Shaping a minibinder against the toxin HigB-2

The starting design was a 63-residue minibinder, modelled against the toxin HigB-2 from Pirellulaceae.

Target: MDGDELLYFVYLDEFQDDWKSIYSDDSDELSLWALEMLIMSDPEGPPIVAGTGGLRKVRFAIAESDQGKSGGVRVCYAYFAEYHIILMMMAYPKNRKDNLSANDKAGIKKYLAITEKWLEQKSRRKPRG

Starting design: SLSPALIALLLALDPGGVVKLKLKKSKKKKRAGKPVEVYEFEVEDKNGNVFNIILRVYPRDKR

This is the structural model for those sequences.
């Protein structure tokens, strides 16, 4: 980026609902800020979940448990590096949802492919012959 | 270019077509010396289904 670099965290309804179910008392968004700092430090560090076409998982814990190790919460996001967009897709406590189903993964893959196609079309003015 | 409004529109992915995009809130915040802009959009399709999208936008500067 041309010295005017921005990074966009995008929160769809599902993630917003997930977050409220986990951090119901986050009135000043402190937990969300901490998550964003974690992800921004290395957005490509977590490996992509196989079969999803770009979903990454990170472990997250803050304030209430003050854990310095693995987590209270798993957060799933996709990173569109060319567009500087971090799409926040879901969050859940570690004692829930060990694996995405094959149907979940296929749906995520389709969604991420459609999203990237739209981003490319609207941002680049693609020169297709 | 990719404005917050355009990003909200693209990520709504409404197959029925977006008939309204509404910026509900826009706020600048600062935490630990790092600014963030927060945008809340409402997207409505032709059937009246409503999606809510929040963007939180940071400069890449890691001061």
């Amino acid at each position: 980026m041309d010295g005017d670099e921005l990074l966009y965290f995008v929160y769809l309804d599902e993630f917003q609902d997930d977050w409220k179910s986990i951090y119901s008392d986050d009135s000043d968004e402190l937990s969300l800020w901490a998550l964003e700092m974690l992800i921004m430090s290395d957005p490509e560090g977590p490996p992509i979940v196989a079969g999803t076409g770009g979903l990454r998982k990170v472990r997250f814990a803050i304030a209430e448990s003050d854990q310095g190790k693995s987590g209270g919460v798993r957060v799933c996001y996709a990173y569109f590096a060319e567009y500087h967009i971090i799409l926040m897709m879901m969050a859940y406590p570690k004692n829930r949802k060990d694996n995405l189903s094959a149907n979940d993964k296929a749906g995520i893959k389709k969604y991420l492919a459609i999203t990237e196609k739209w981003l490319e079309q609207k941002s680049r003015r693609k020169p297709r012959g | 270019s990719l404005s917050p409004a355009l990003i909200a529109l693209l990520l709504a992915l409404d197959p029925g077509g977006v008939v309204k995009l509404k910026l509900k809130k826009s706020k600048k915040k600062k935490r630990a010396g790092k600014p963030v802009e927060v945008y809340e959009f409402e997207v409505e399709d032709k059937n009246g289904n409503v999606f809510n999208i929040i963007l939180r936008v940071y400069p890449r500067d890691k001061r």

The binder's third strand paired with the target's strand through backbone hydrogen bonds to Leu7, Phe9 and Tyr11. Its helix lay against the target's Tyr8, Val10 and Trp118, while its first strand reached the target's Glu29 and Trp33. All structures and changes in binding here were computed, not measured. Each design was made by editing the parent, the best binder so far.

The first design had leucine in place of Val57 and phenylalanine in place of Tyr58, and was predicted to rank below the parent. Leu57 lost touch with the target's Leu6. Phe58 still packed well but had no hydroxyl to offer the target's Glu36, and its backbone bond to the target's Leu7 also went.

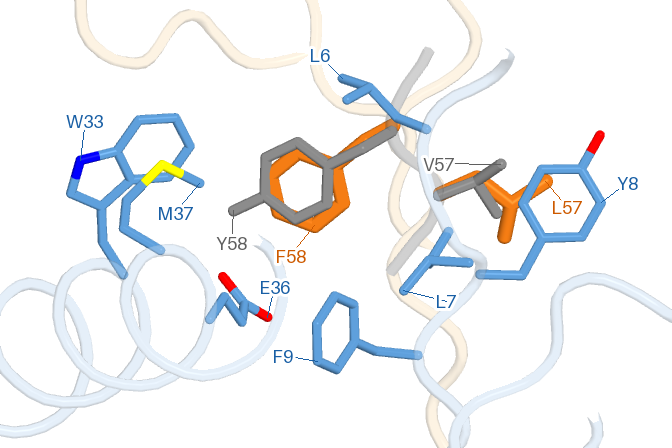
Phenylalanine in place of Tyr58 and leucine in place of Val57 near the target's Tyr8 and Glu36, with old side chains gray, new ones orange and target residues blue. Only one of the repeated predictions is pictured each time, with dashes for its possible hydrogen bonds; only those that persist from model to model count as bonds in the text.

Methionine in place of Leu13, with glycine in place of Ala32, was probably a neutral change, by prediction. Met13 left the target's Trp118, and Gly32, having no side chain, left its Trp33. Neither original contact seemed essential.

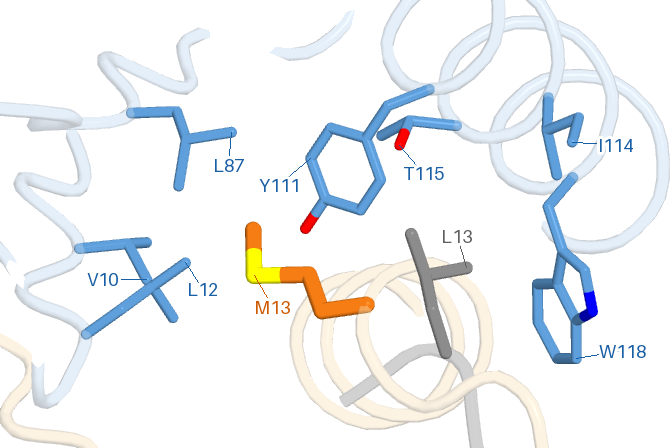
Methionine in place of Leu13, with the target's Tyr111 and Trp118.

After valine in place of Leu2, proline in place of Leu11 and tyrosine in place of Ile53, predicted affinity was much lower. Pro11 lost the packing on the target's Val10 and the backbone bond to its Tyr111; proline may have distorted the helix. Val2 only grazed the target's Tyr8, while Tyr53 stayed on its Leu12.

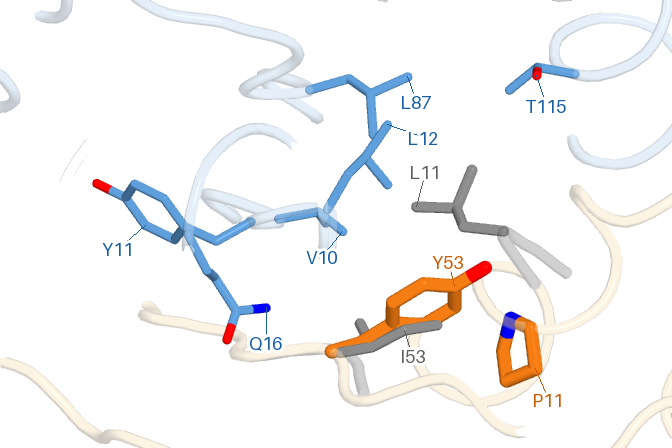
Proline in place of Leu11 and tyrosine in place of Ile53, with the target's Val10 and Leu12.

Phenylalanine in place of Leu11 and leucine in place of Arg60 put the next design above the parent in the predictions. Where Leu11 had packed only on the target's Val10, the ring also reached Phe80, Ile85, Leu87 and Thr115, apparently filling a mostly hydrophobic pocket. Leu60 kept the backbone bond to the target's Glu5 and added packing on its Leu6, Leu7 and His84. Either could explain the gain, and both were carried forward.

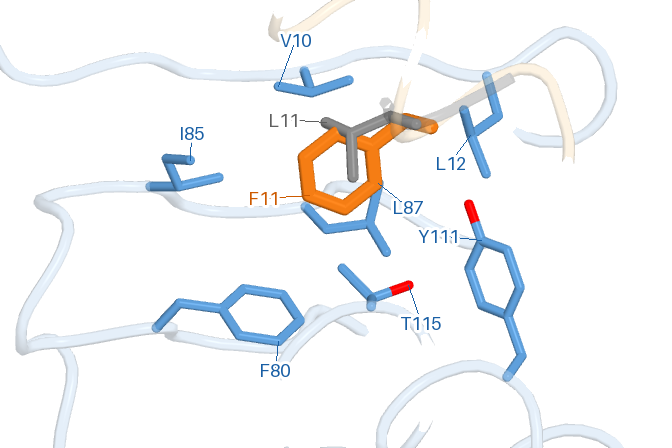
Phenylalanine in place of Leu11, among the target's Val10, Phe80, Ile85 and Leu87.

Tyrosine in place of Arg31, with valine in place of Leu55, was expected to make little difference. Tyr31 gave up a hydrogen bond to the backbone of the target's Asp28 and lay on its Glu29 and Trp33. Val55 moved from the target's Val10 to its Tyr8.

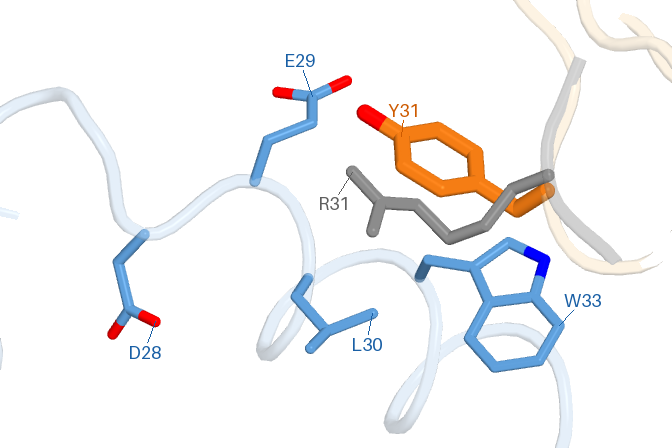
Tyrosine in place of Arg31, with the target's Asp28, Glu29 and Trp33.

With arginine in place of Lys29 and valine in place of Leu55, predicted affinity fell. Arg29 kept the positive charge but not the salt bridge to the target's Glu29, and Val55 again traded the target's Val10 for Tyr8. The binder shifted, pulling its Ile7 and Leu10 off the target's Tyr8 and Trp118, respectively.

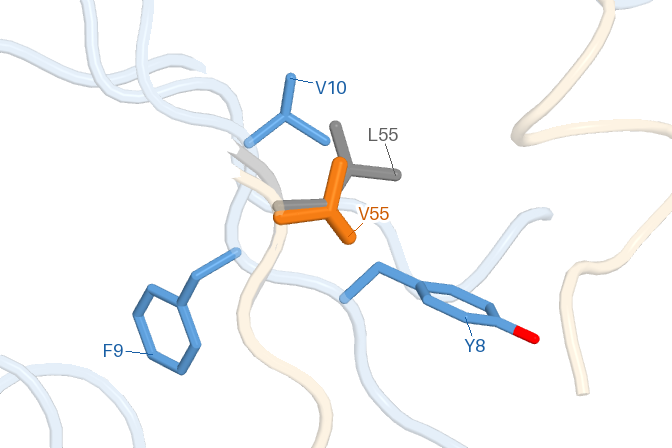
Valine in place of Leu55, beside the target's Tyr8, Phe9 and Val10.

A design with tyrosine in place of Ile53 and isoleucine in place of Val57 was predicted to rank far below the parent. Both residues kept their partners, so their own contacts did not explain it, but the binder moved and its helix lost its usual packing. Tyr53 had now featured in two large drops, though never alone.

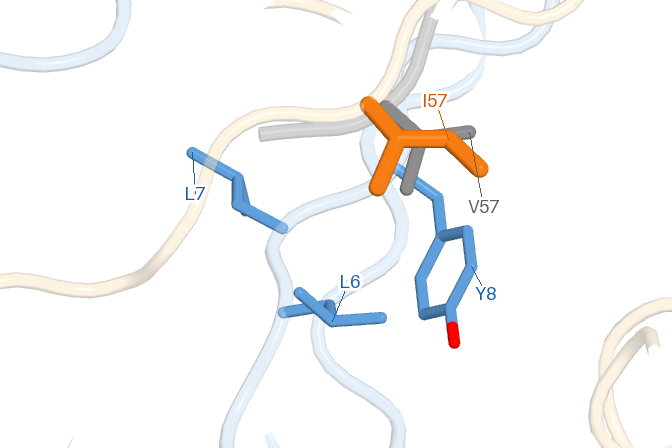
Isoleucine in place of Val57, beside the target's Leu6 and Tyr8.

Arginine in place of Ile54, with tryptophan in place of Tyr58, gave a much weaker predicted binder. Arg54 gained a salt bridge to the target's Glu29, and Trp58 kept the hydrogen bond to its Glu36. Yet the binder shifted and helix contacts were lost, perhaps to make room for the larger side chains.

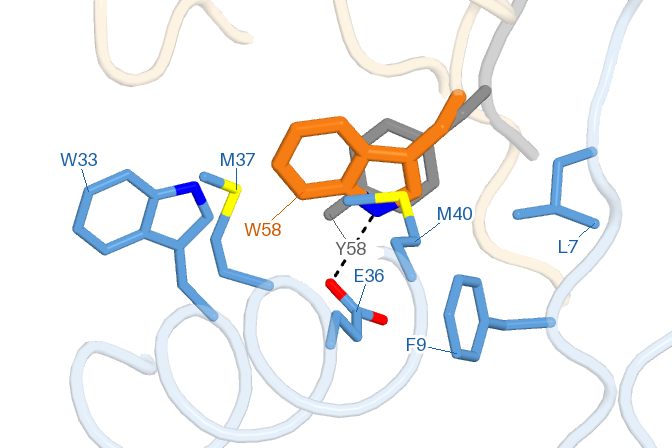
Tryptophan in place of Tyr58, with the target's Phe9, Trp33, Glu36 and Met37.

After phenylalanine in place of Lys28, isoleucine in place of Val43 and valine in place of Ile54, computed affinity dropped sharply. The first two positions had no lasting contact with the target before or after, and Val54 kept the backbone bond to its Tyr11. The helix slipped again, for reasons these contacts did not reveal.

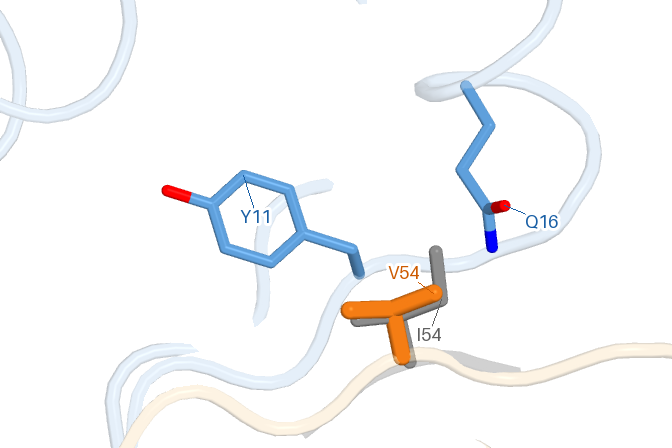
Valine in place of Ile54, beside the target's Tyr11 and Gln16.

The predictions placed glutamate in place of Leu6, isoleucine in place of Leu10 and asparagine in place of Asp61 above the parent. Ile10 kept the target's Trp118 and Leu119 and added its Thr115 and Lys122, suggesting a closer fit between the helices. Glu6 only brushed the target's Lys126, and Asn61 made no stable contact. All three edits joined the parent, their separate effects unknown.

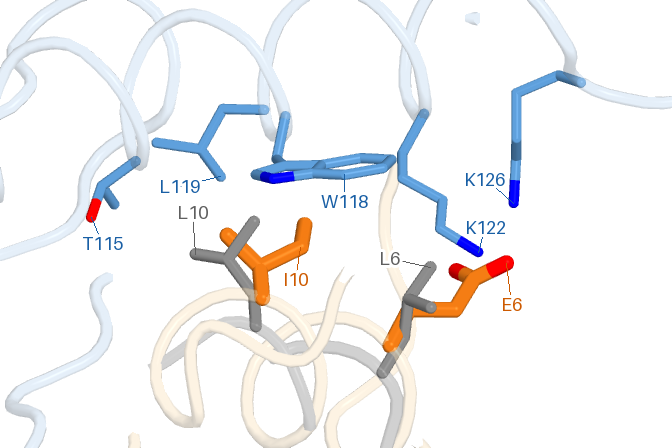
Isoleucine in place of Leu10 and glutamate in place of Leu6, with the target's Trp118, Lys122 and Lys126.

Glutamine in place of Ile10, isoleucine in place of Lys29 and aspartate in place of Asn52 were together predicted to weaken binding greatly. Polar Gln10 abandoned the hydrophobic patch around the target's Trp118, while uncharged Ile29 could not form a salt bridge to its Glu29. Asp52 switched its backbone bond from the target's Asp13 to Gln16.

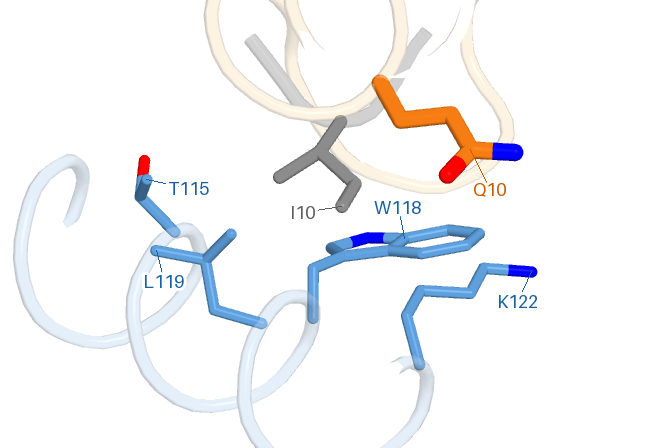
Glutamine in place of Ile10, with the target's Trp118, Leu119 and Lys122.

With phenylalanine in place of Pro15 and alanine in place of Arg31, predicted affinity was lower. Pro15 had rested on the target's Trp118, which Phe15 did not. Ala31 still met the target's Trp33 but was too short to keep the contacts with its Asp28 and Leu30.

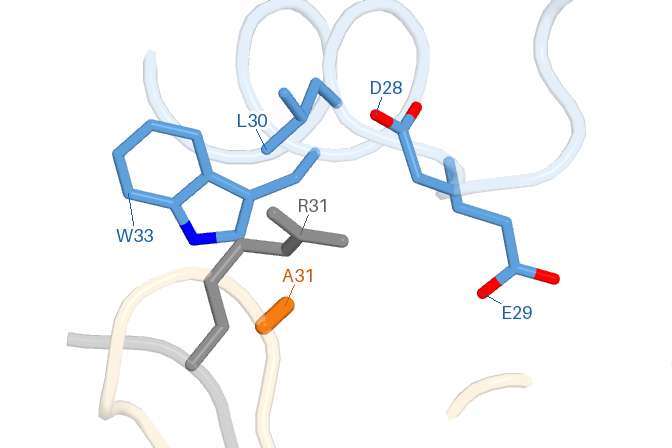
Alanine in place of Arg31, with the target's Asp28, Leu30 and Trp33.

A design with leucine in place of Arg31, lysine in place of Leu55 and phenylalanine in place of Val57 was predicted to fall far below the parent. The modelled binder had no reliable placement, so its contacts could not be read. A charge and a bulky ring may have been poor matches for the surface around the target's Tyr8.

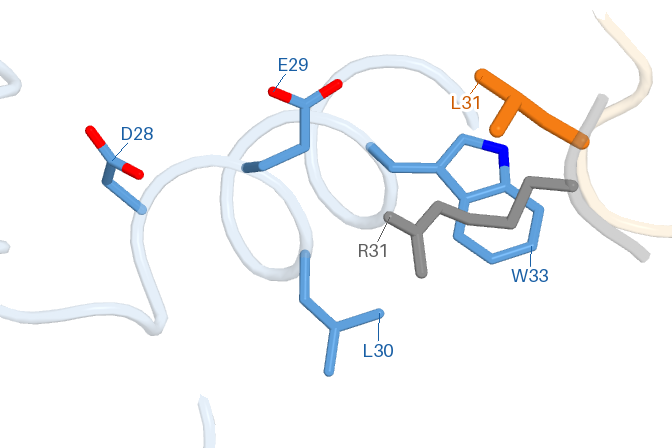
Leucine in place of Arg31, with the target's Asp28, Glu29 and Trp33.

Leucine in place of Ala32, with phenylalanine in place of Leu55, was expected to make a much poorer binder. Leu32 lost alanine's contact with the target's Trp33, and neighboring Arg31 lost its bond to the target's Asp28. Phe55 still packed on the target's Tyr8 and Val10. Since glycine had been tolerated at position 32, added bulk seemed a likelier cause than the missing Trp33 contact.

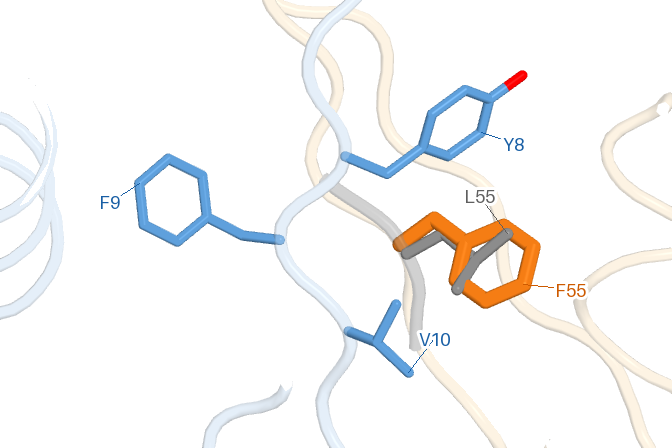
Phenylalanine in place of Leu55, beside the target's Tyr8 and Val10.

After tyrosine in place of Arg31 and tyrosine in place of Phe51, predicted affinity was higher. Tyr31 gave up the target's Asp28 and Leu30 but packed on its Trp33 and Glu29, this time hydrogen bonding to the glutamate, a natural partner for a hydroxyl. Tyr51, like Phe51, hardly met the target's Asp13. Both were kept, though Tyr31's earlier neutral showing alongside Val55 left the credit uncertain.

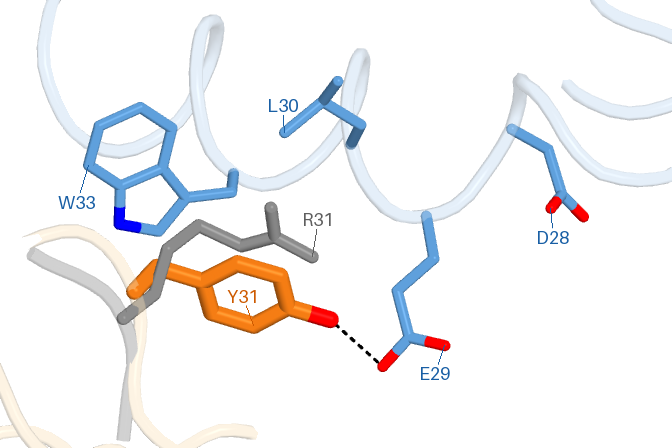
Tyrosine in place of Arg31, with the target's Glu29, Leu30 and Trp33.

Tyrosine in place of Leu2, valine in place of Ile10 and glutamate in place of Phe11 ranked far below the parent in the predictions. Tyr2 and Val10 both lost their hold on the target. Glu11 left the hydrophobic pocket for a salt bridge with the target's Lys122, as might be expected of a charge that is costly to bury.

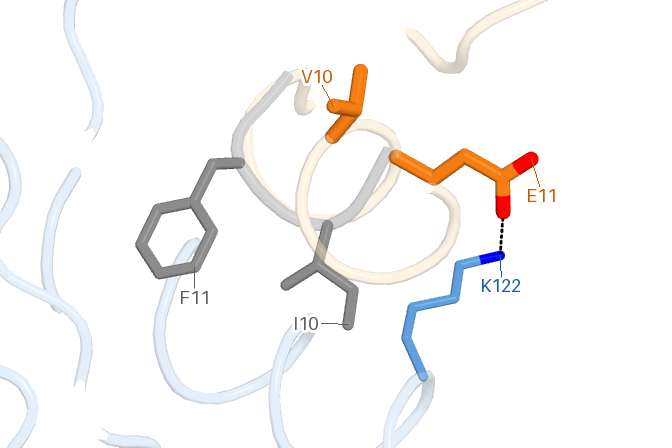
Glutamate in place of Phe11 and valine in place of Ile10 near the target's Lys122, with the old binder laid onto the new pose.

Leucine in place of Ile10, with valine in place of Leu55, gave a weaker predicted binder. Leu10 touched the same target residues as isoleucine had. The shorter Val55 lost its packing on the target's Tyr8 and Val10, the more visible cost, although undoing Ile10 may also have mattered.

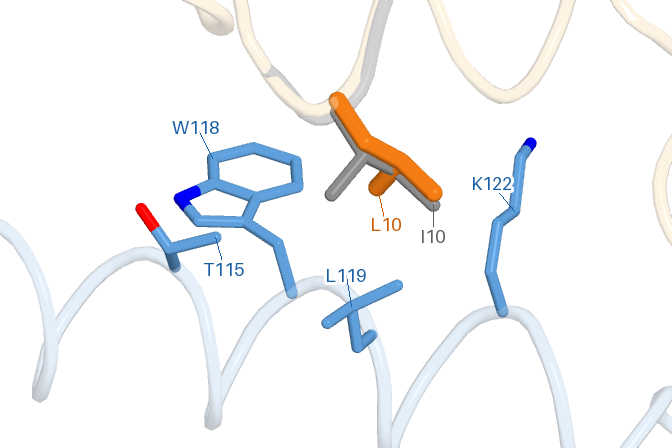
Leucine in place of Ile10, against the target's Trp118, Leu119 and Lys122.

With alanine in place of Leu2, methionine in place of Phe11 and tryptophan in place of Glu37, computed affinity declined. Met11 stayed in the pocket but missed the target's Phe80, Leu119 and Tyr111, suggesting a flexible chain filled it less well than a ring. Ala2 exchanged packing on the target's Lys122 for a backbone bond to its Tyr8, and Trp37 made no lasting contact.

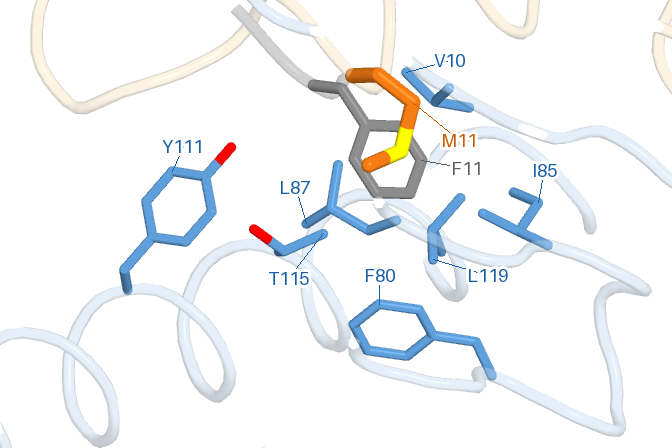
Methionine in place of Phe11, among the target's Val10, Phe80, Ile85 and Leu87.

Glutamate in place of Lys27 and glutamine in place of Arg63 left the design level with the parent in predicted binding. Neither position engaged the target before or after, which probably explained why the charge changes mattered so little.

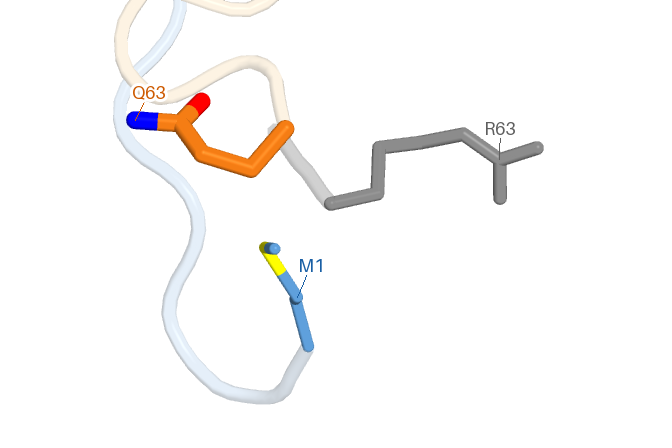
Glutamine in place of Arg63, with the target's Met1 and the old binder laid onto the new pose.

The best design overall carried Glu6, Ile10, Phe11, Tyr31, Tyr51, Leu60 and Asn61. It was predicted to bind far better than the start, with a confidently modelled interface.

Final design: SLSPAEIALIFALDPGGVVKLKLKKSKKKKYAGKPVEVYEFEVEDKNGNVYNIILRVYPLNKR

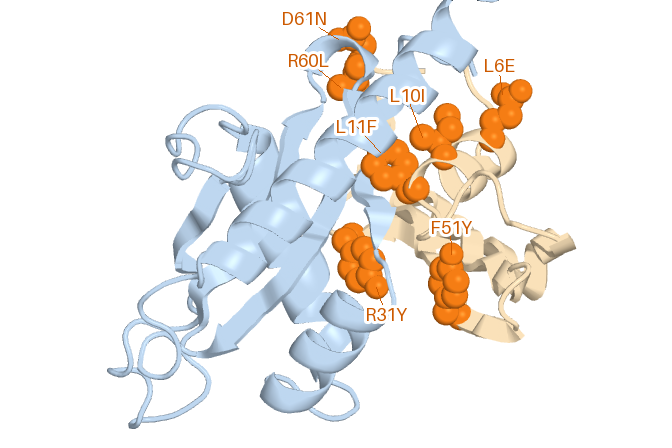
The final complex, with the target pale blue, the binder pale orange and side chains that differ from the start as orange spheres.

For this target, the predictions favored a paired strand with a hydrophobic helix beside it. On the helix, they favored phenylalanine at binder position 11, in the pocket of the target's Val10, Phe80, Ile85 and Leu87, with isoleucine at 10 against its Trp118 and Leu119, and Ile7 on its Tyr8. Along the strand, they favored keeping the binder's Ile53, Ile54, Leu55 and Val57, and ending with leucine at 60. The target's acidic Glu29 and Glu36 were met by the binder's Lys29 and Arg56 through salt bridges, and by tyrosines at 31 and 58 that combined hydrogen bonding with packing on the target's Trp33.

Since edits always came in groups, the warnings remain inferences. The predictions went against polar side chains at binder positions 10 and 11, proline at 11, replacing Lys29, and extra bulk at 32 or along the paired strand. New salt bridges did not rescue designs whose helix had lost its hydrophobic packing.